# Fitting a minibinder to a GNAT acetyltransferase

A tryptophan sits in a loop of our target, a GNAT family N-acetyltransferase from Cytophagales. It shares the binding site with other aromatic rings, a largely acidic helical stretch and several arginines.

The target's sequence: MSPFSYTCYMIRPYHPDDLEPLCLVFRQNTPLYFADHEETDLIDYLNRRENPQFVYVDKGRVLGTAGYYIRANETWGGLAWVFVAPDCQQQGVGRQLVAHCLAEIRRYPAMARIDVRTSQHADVFFAKFGFVQVDFKPDFWAPGIHLCHMELPAERIAGH

The starting minibinder, 63 residues long: MKKLIEELKIEIDEDGKIEWDNEKGRPIYFFKSKEEFKEFLKEKGSRYFSKEDVKELLKELDK

Structure prediction before any mutation:
Amino acid sequence: MSPFSYTCYMIRPYHPDDLEPLCLVFRQNTPLYFADHEETDLIDYLNRRENPQFVYVDKGRVLGTAGYYIRANETWGGLAWVFVAPDCQQQGVGRQLVAHCLAEIRRYPAMARIDVRTSQHADVFFAKFGFVQVDFKPDFWAPGIHLCHMELPAERIAGH
Amino acid sequence: MKKLIEELKIEIDEDGKIEWDNEKGRPIYFFKSKEEFKEFLKEKGSRYFSKEDVKELLKELDK
């Protein structure tokens, strides 16, 4: 038995104590993935606690976050505020967070539309889940940071 | 006025609950009442909308 081959990590709901650690991770994702001014939007969003948000914690460090929303008709949902510490991007942190959120969205039996609004720098990551681009807007978030609006095709929403 | 709400992707249901698709940012916003949305607009509205649009939204929500 190898006691050092086991890695202990946890995906859990966001708590207000996570705000400062998440702001630090967010800043590490600027300006490449997010605009600097979006930090205020993140803080407002997290303080409102209106939509589910989760954090990935390993050895007491918050490594990343992902959340989702469900529209009132429960036929349309989407991913929101997905980001990870850059030094952890090859460890599957983002993949596990997104998979967690998608599993929760799929619990809605009438769900017909799942989207994400991301940048041209993360489109390949979301494509691994089956998202396909449905819109593109240059310089949408900031100069040099474009909107890549992606949706999961209907056949990938239903039936597991 | 109803036209402005539609152009800004704001939906108000018959109970006064608001769902706002912030196309210029992230994420979709939900408000439990017109009063909650009015408080948001007064505090942070100019971050997301023009001053003219905030004024018109507040006027419409008072109806």
């Amino acid at each position: 038995m190898s006691p050092f081959s086991y890695t202990c990590y946890m995906i859990r709901p966001y708590h207000p104590d996570d705000l400062e650690p998440l702001c630090l991770v967010f800043r590490q994702n600027t300006p490449l993935y997010f605009a600097d001014h979006e930090e205020t939007d993140l803080i407002d969003y997290l303080n409102r606690r209106e939509n589910p948000q989760f954090v990935y914690v390993d050895k007491g460090r918050v490594l990343g976050t992902a959340g989702y929303y469900i529209r009132a008709n429960e036929t349309w949902g989407g991913l929101a505020w997905v980001f990870v510490a850059p030094d952890c991007q090859q460890q599957g942190v983002g993949r596990q967070l997104v998979a967690h959120c998608l599993a929760e969205i799929r619990r809605y039996p009438a769900m017909a539309r799942i989207d994400v609004r991301t940048s041209q720098h993360a489109d390949v990551f979301f494509a691994k889940f089956g998202f396909v681009q449905v819109d593109f807007k240059p310089d949408f978030w900031a100069p040099g940071i474009h909107l890549c609006h992606m949706e999961l095709p209907a056949e990938r929403i239903a039936g597991h | 006025m109803k036209k402005l709400i539609e152009e800004l992707k704001i939906e108000i249901d018959e109970d006064g609950k608001i769902e706002w698709d912030n196309e210029k940012g992230r994420p979709i916003y939900f408000f439990k009442s017109k009063e909650e949305f009015k408080e948001f607009l007064k505090e942070k509205g100019s971050r997301y909308f023009s001053k003219e649009d905030v004024k018109e939204l507040l006027k419409e929500l008072d109806k």

That tryptophan is the target's Trp81, and the binder meets the surface around it with strands, a loop and its second helix. Every structure and outcome here comes from computational prediction, not measurement. Each trial mutates the best design so far, called the template, and is compared with it.

## The binder's strands and target Arg71

The first trial changes Phe30 to Val and Tyr48 to Gln. Phe30, in the binder's third strand, rests against target Asn51 and Arg71 and makes a backbone hydrogen bond to target Arg48. Binder Tyr48, in the second helix, hydrogen-bonds to target Asp41.

The pair is computed to be unfavorable and is dropped. The prediction cannot place this binder reliably, so there are no new contacts to read. Losing aromatic surface may matter, but neither mutation can be blamed individually.

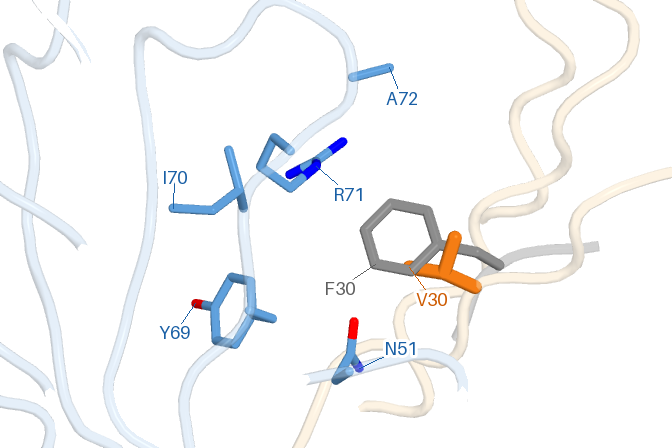
Binder Phe30 to Val, with the old side chain in gray, the new one in orange, and target residues including Asn51, Tyr69 and Arg71 in blue. These views use one predicted model apiece and draw its polar contacts as dashes; only those that persist from model to model count as bonds in the text.

Next comes Glu19 to Asn, in the second strand, where the glutamate lies against target Arg71 and forms a salt bridge with it. This is also computed to be unfavorable, and the template stands. Again no dependable binding arrangement emerges. Asparagine is shorter and uncharged, so losing the charge pair is a plausible cause.

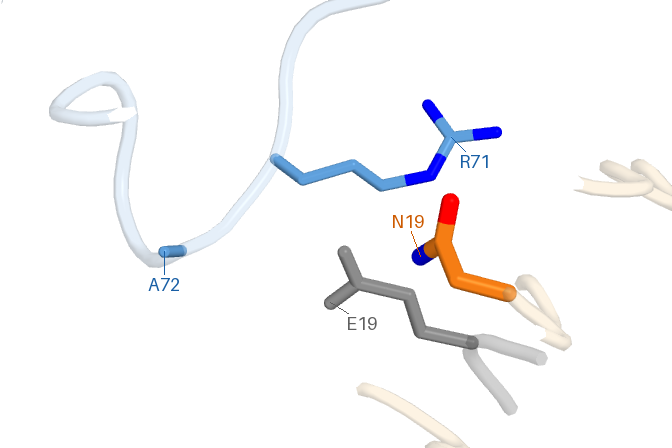
Binder Glu19 to Asn, beside target Arg71 and Ala72.

## The second helix and target Asp44

Binder Lys44 touches target Asp44 and pairs with its negative charge. Changing Lys44 to Arg is computed to be favorable, and the mutation joins the template.

Arginine keeps the same packing and salt bridge, while elsewhere a bridge from binder Glu11 to target Arg71 disappears. The contacts alone do not explain the gain, though arginine's broad, flat guanidinium group may meet the carboxylate with better geometry.

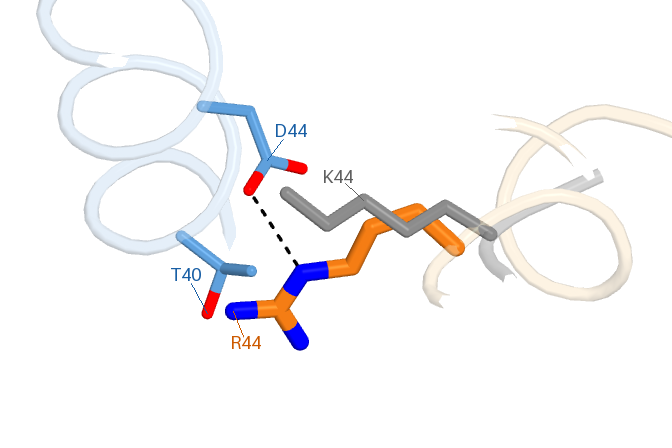
Binder Lys44 to Arg, with target Thr40 and Asp44.

## The loops facing target Trp81 and Arg117

The next trial takes Pro27 to Ala, in the loop leading into the binder's third strand. The proline sits against target Ala80. The result is computed to be strongly favorable, and Ala27 is carried forward.

The alanine contacts target Tyr45 instead, and the backbone of binder Gly25 gains a hydrogen bond to target Trp81. A salt bridge between binder Lys32 and target Glu50 is lost. Proline's ring restricts the backbone, so removing it may let the loop settle more comfortably against the target.

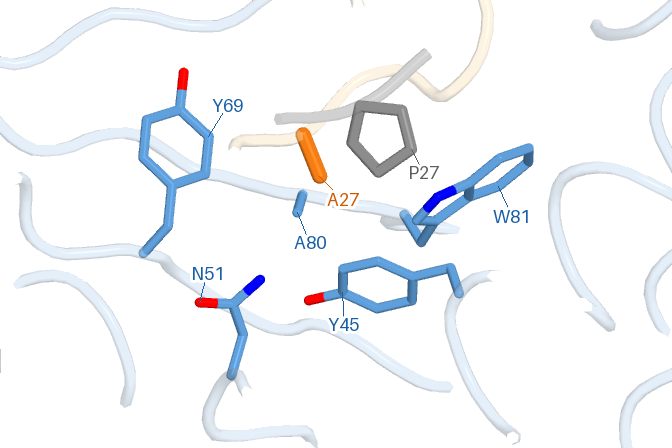
Binder Pro27 to Ala, among target residues including Tyr45, Ala80 and Trp81.

In another binder loop, Lys9 puts a positive charge near the equally positive target Arg117. Mutating Lys9 to Leu is computed to be neutral, so lysine stays. Leucine makes no lasting contact with the target, and the repulsion it removes was probably mild.

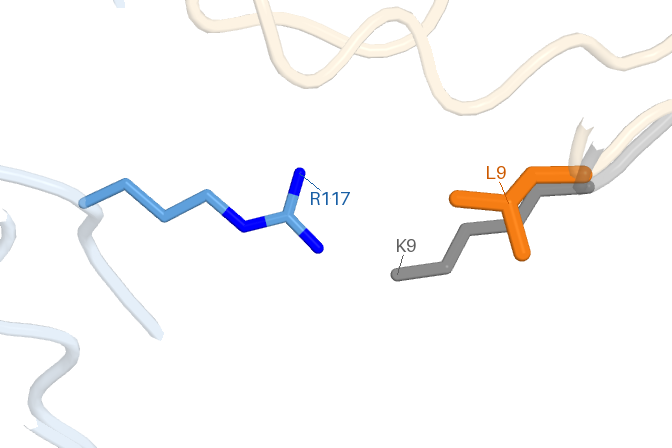
Binder Lys9 to Leu, near target Arg117.

Glu23 to Phe replaces a loop residue that forms a salt bridge with target Lys137. The computed outcome is essentially unchanged, and the mutation is not kept.

The new ring lies against target Arg117, Phe140, Leu147 and His149, and binder Lys32 regains its bridge to target Glu50. The added packing may simply offset the charge pair given up. Touching more of the target does not guarantee a better design.

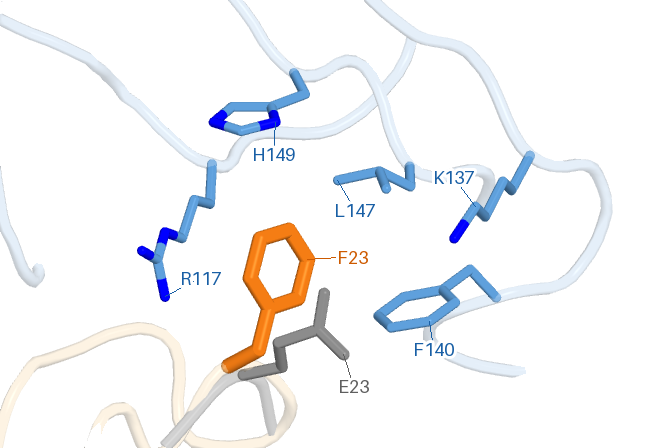
Binder Glu23 to Phe, with target Arg117, Lys137, Phe140, Leu147 and His149.

Lys9 to Glu returns to the lysine near target Arg117, this time reversing its charge. It too is computed to be neutral, leaving the template as it is.

The glutamate finds no stable partner, although binder Glu23 now touches target Arg117 and binder Arg26 hydrogen-bonds to that residue's backbone. With positive, nonpolar and negative side chains faring alike, position 9 appears peripheral.

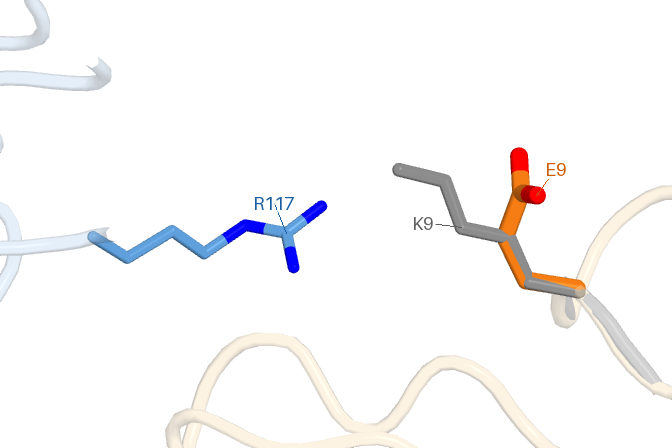
Binder Lys9 to Glu, near target Arg117.

## Around target Arg48 and Tyr45

This trial combines Glu36 to Asp with Val54 to Ile. Glu36, in the binder's second helix, forms a salt bridge with target Arg48 but also lies near the negative target Glu50. Val54, in the third helix, has no regular contact with the target. Together the mutations are computed to be favorable, and both enter the template.

Asp36 has the same charged neighbors, and Ile54 remains out of contact. The differences appear in the binder's loop: the backbones of Asn22 and Gly25 now hydrogen-bond to target Arg117, with Gly25 letting go of target Trp81. Binder Arg26 also gains a hydrogen bond to the backbone of target Tyr33. A subtle reseating may explain the gain, but the trial cannot assign it to either mutation.

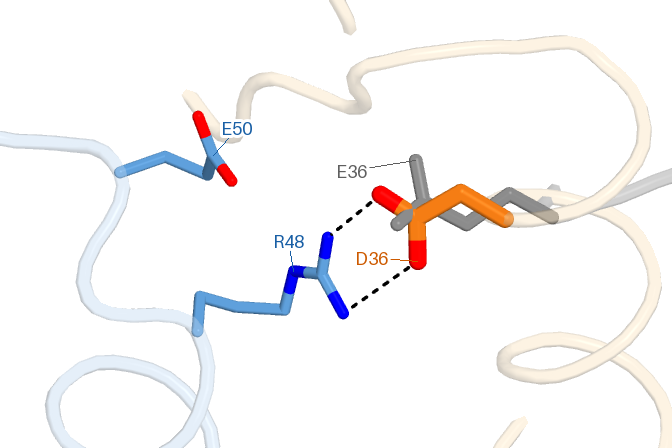
Binder Glu36 to Asp, with target Arg48 and Glu50.

Tyr29 to Phe removes the hydroxyl from a third-strand residue that leans on target Tyr45. The change is computed to be strongly unfavorable, and tyrosine is retained.

Phenylalanine still touches target Tyr45 and also reaches target Asp44 and Arg48, but binder Asn22 and Gly25 lose their backbone bonds to target Arg117. The hydroxyl has no evident bond to the target in the template, so its role may be indirect, perhaps favoring a ring position that suits the loop.

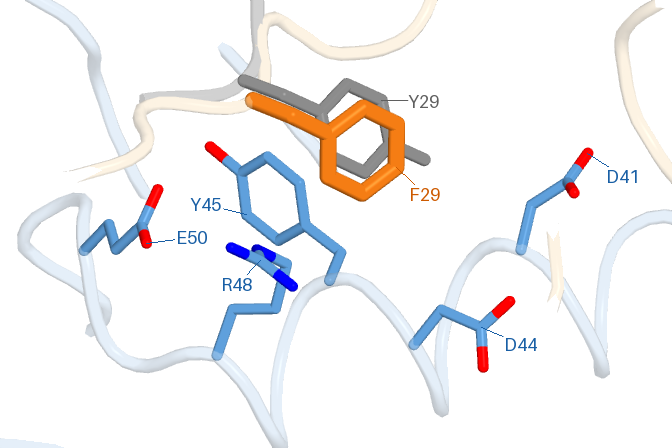
Binder Tyr29 to Phe, among target residues including Asp44, Tyr45 and Arg48.

## The aromatic pocket and the acidic helix beside it

Arg26 to Ser and Phe30 to Leu are tried together. From the binder's loop, Arg26 nestles among target Phe34, Trp81 and Trp141, forms a salt bridge with target Glu38 and hydrogen-bonds to the backbone of target Tyr33. Binder Phe30 now rests on target Asn51 and Tyr69. The combination is computed to be strongly unfavorable and is discarded.

Serine touches target Trp141 and bonds to the backbone of target Arg117, giving up the rest of the pocket. Leucine keeps target Asn51 and makes a backbone bond to target Arg48, but leaves target Tyr69. Binder Asn22 and Gly25 also release target Arg117. Emptying the pocket is a likely cost, though the leucine may contribute.

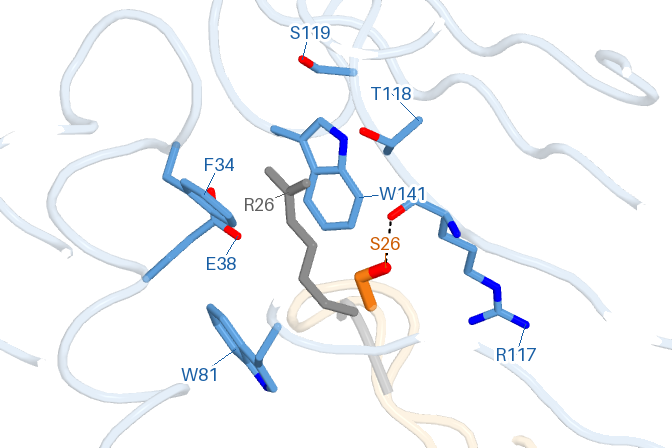
Binder Arg26 to Ser, with target residues including Phe34, Glu38, Trp81 and Trp141.

Another trial pairs Glu19 to Arg with Arg26 to Tyr. In the template, Glu19 packs and pairs with target Arg71 and bonds to the backbone of target Ala72, while Arg26 fills the aromatic pocket. This design is computed to be highly unfavorable as well, and neither mutation is kept.

The binder shifts on the target. Its Arg19 pairs with target Glu50, and its Tyr26 lies against target Tyr69, Trp76 and Arg117, outside the pocket. New backbone hydrogen bonds form around the third strand, but binder Asp21, Asn22 and Gly25 lose their hold on target Arg117. Repulsion from target Arg71, a poor fit for tyrosine, or both could drive the move.

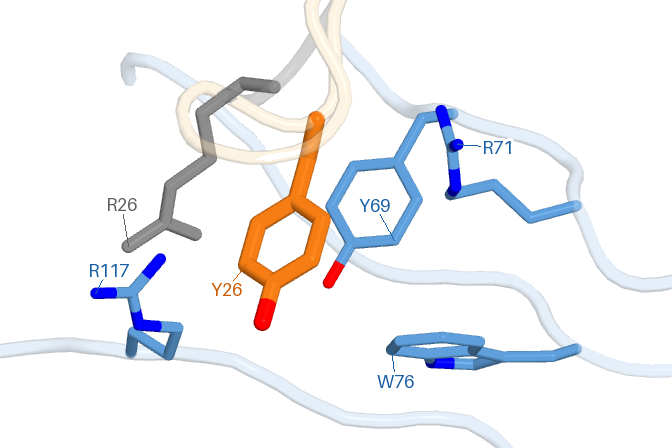
Binder Arg26 to Tyr, with the old binder laid onto the new pose, beside target Tyr69, Arg71, Trp76 and Arg117.

On the second helix, the next mutations are Arg47 to Ser and Tyr48 to Asn. Arg47 forms a salt bridge with target Asp41, touches target Thr40 and bonds to the backbone of target His37. Tyr48 hydrogen-bonds to target Asp41 and Asp44. Replacing them is computed to be strongly unfavorable, so the template holds.

Neither new side chain stays in contact with the target, and binder Phe40 loses its packing against target Arg48. Serine and asparagine can make hydrogen bonds, but here they seem too short to reach the acidic helix. Their separate costs are unknown.

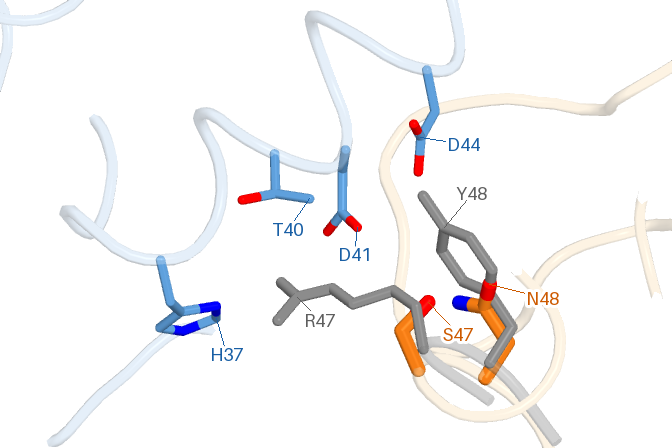
Binder Arg47 to Ser and Tyr48 to Asn, with target His37, Thr40, Asp41 and Asp44.

Arg26 to Ile changes only the pocket residue, with its aromatic neighbors and its polar links to target Glu38 and Tyr33. The outcome is computed to be strongly unfavorable, and arginine remains.

Isoleucine still contacts target Phe34, Trp81 and Trp141, and adds target Ala80. However, the polar links are gone, as are the bonds from binder Asn22 and Gly25 to target Arg117. Nonpolar packing is apparently not enough. Arginine can lie against aromatic rings while offering a positive charge to a glutamate, a combination that serine, tyrosine and isoleucine all lack.

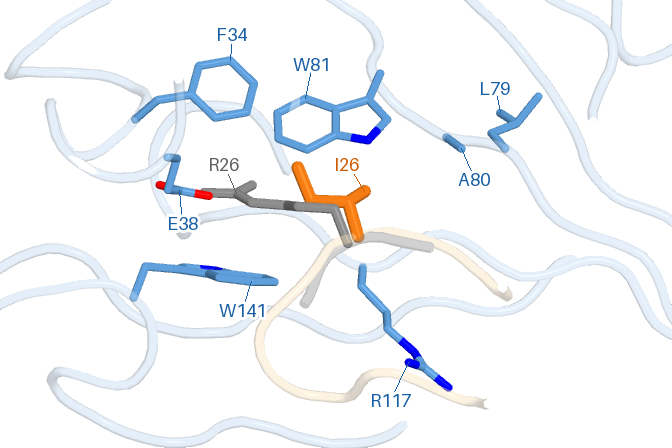
Binder Arg26 to Ile, among target residues including Phe34, Glu38, Ala80, Trp81 and Trp141.

Nearby in the binder's loop, Lys24 only grazes target Phe140 and Trp141. Lys24 to Leu is computed to be neutral and is not adopted.

Leucine just brushes target Glu38, Asp41 and Trp141. Other contacts rearrange: among them, the loop's backbone bonds to target Arg117 vanish, while binder Gly25 bonds to target Trp81 and binder Glu11 pairs with target Arg71. The gains may balance the losses, which cautions against blaming other outcomes on those backbone bonds alone.

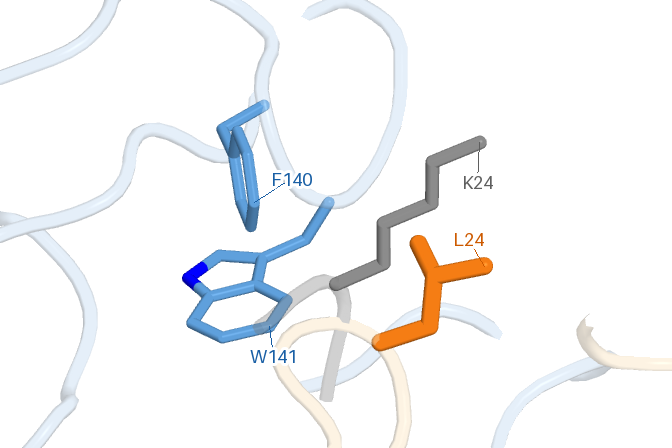
Binder Lys24 to Leu, near target Phe140 and Trp141.

## Partners for target Arg48 and Arg117

Phe40 to Leu alters a second-helix residue whose ring lies against target Arg48. The mutation is computed to be strongly unfavorable and is left out.

Leucine makes no sustained target contact. Binder Gly25 loses its bond to target Arg117 and binder Tyr48 its packing with target Asp44, although binder Ala27 now touches target Tyr69. A flat aromatic face probably supports the arginine in a way that a smaller, branched side chain cannot.

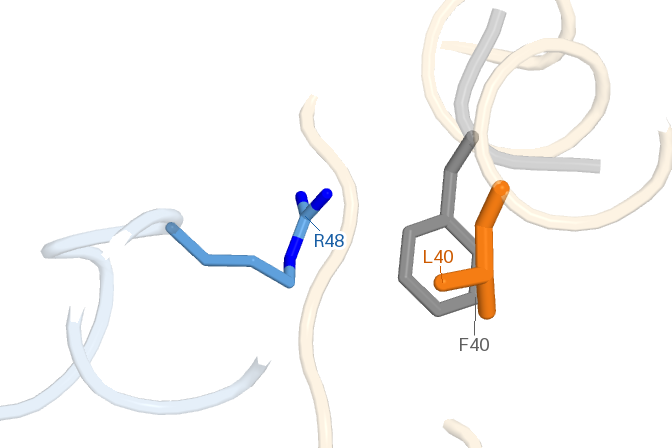
Binder Phe40 to Leu, beside target Arg48.

Asn22 to Asp is tried alongside Asp36 to Lys. In the binder's loop, Asn22 bonds through its backbone to target Arg117, while Asp36 pairs with target Arg48 close to target Glu50. The two together are computed to be strongly unfavorable, and the template is unchanged.

Asp22 preserves the backbone bond, but Lys36 finds no steady partner, not even target Glu50. The lost salt bridge is the most visible explanation, although a cost from the new charge at position 22 cannot be excluded.

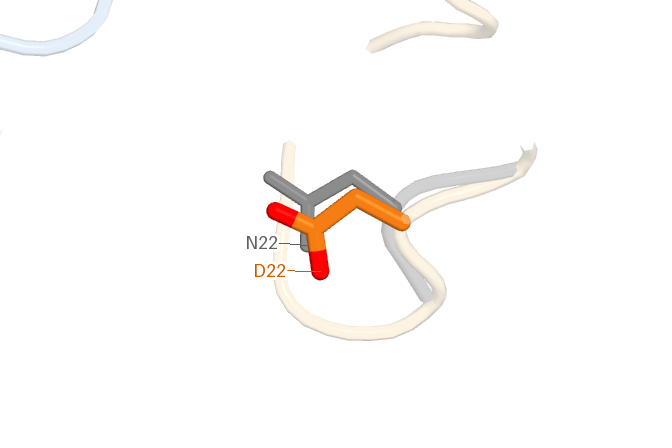
Binder Asn22 to Asp, with no target residue near enough to be drawn.

## The whole interface

The best design carries Pro27 to Ala, Glu36 to Asp, Lys44 to Arg and Val54 to Ile. Relative to the start it is computed to be strongly favorable, and its interface is predicted with confidence.

Its sequence: MKKLIEELKIEIDEDGKIEWDNEKGRAIYFFKSKEDFKEFLKERGSRYFSKEDIKELLKELDK

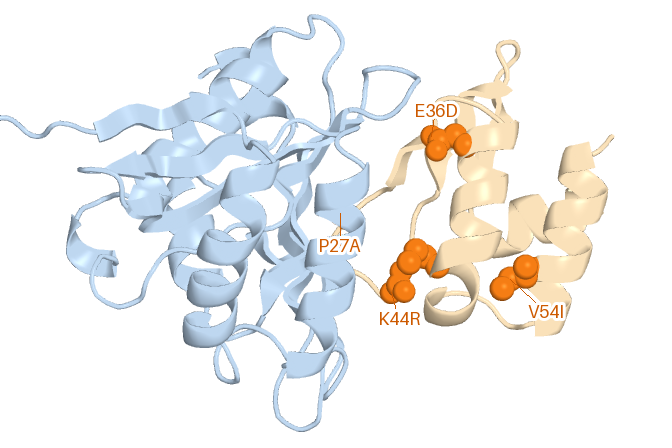
The whole final complex, with the target in pale blue, the binder in pale orange and the side chains that differ from the start as orange spheres.

The predictions favor an arginine at binder position 26, set among target Phe34, Trp81 and Trp141 and paired with target Glu38. Next to it, they prefer alanine to proline at 27. Facing target Asp41 and Asp44, they favor long hydrogen-bond donors: arginine at 44, and arginine and tyrosine together at 47 and 48.

Around target Tyr45 and Arg48, the preferred binder offers tyrosine at 29, phenylalanine at 40 and an acid at 36, where aspartate is supported only in company with Ile54. Binder Glu19 supplies a negative partner for target Arg71. Binder Phe30 also seems worth keeping, though it is never changed alone.

The predictions argue against removing the charge at 19 or 26, shortening the pair at 47 and 48, and assuming that Tyr29 to Phe or Phe40 to Leu is a harmless swap. Hydrophobic side chains at binder positions 9, 23 and 24 are tolerated, but those tried bring no predicted benefit.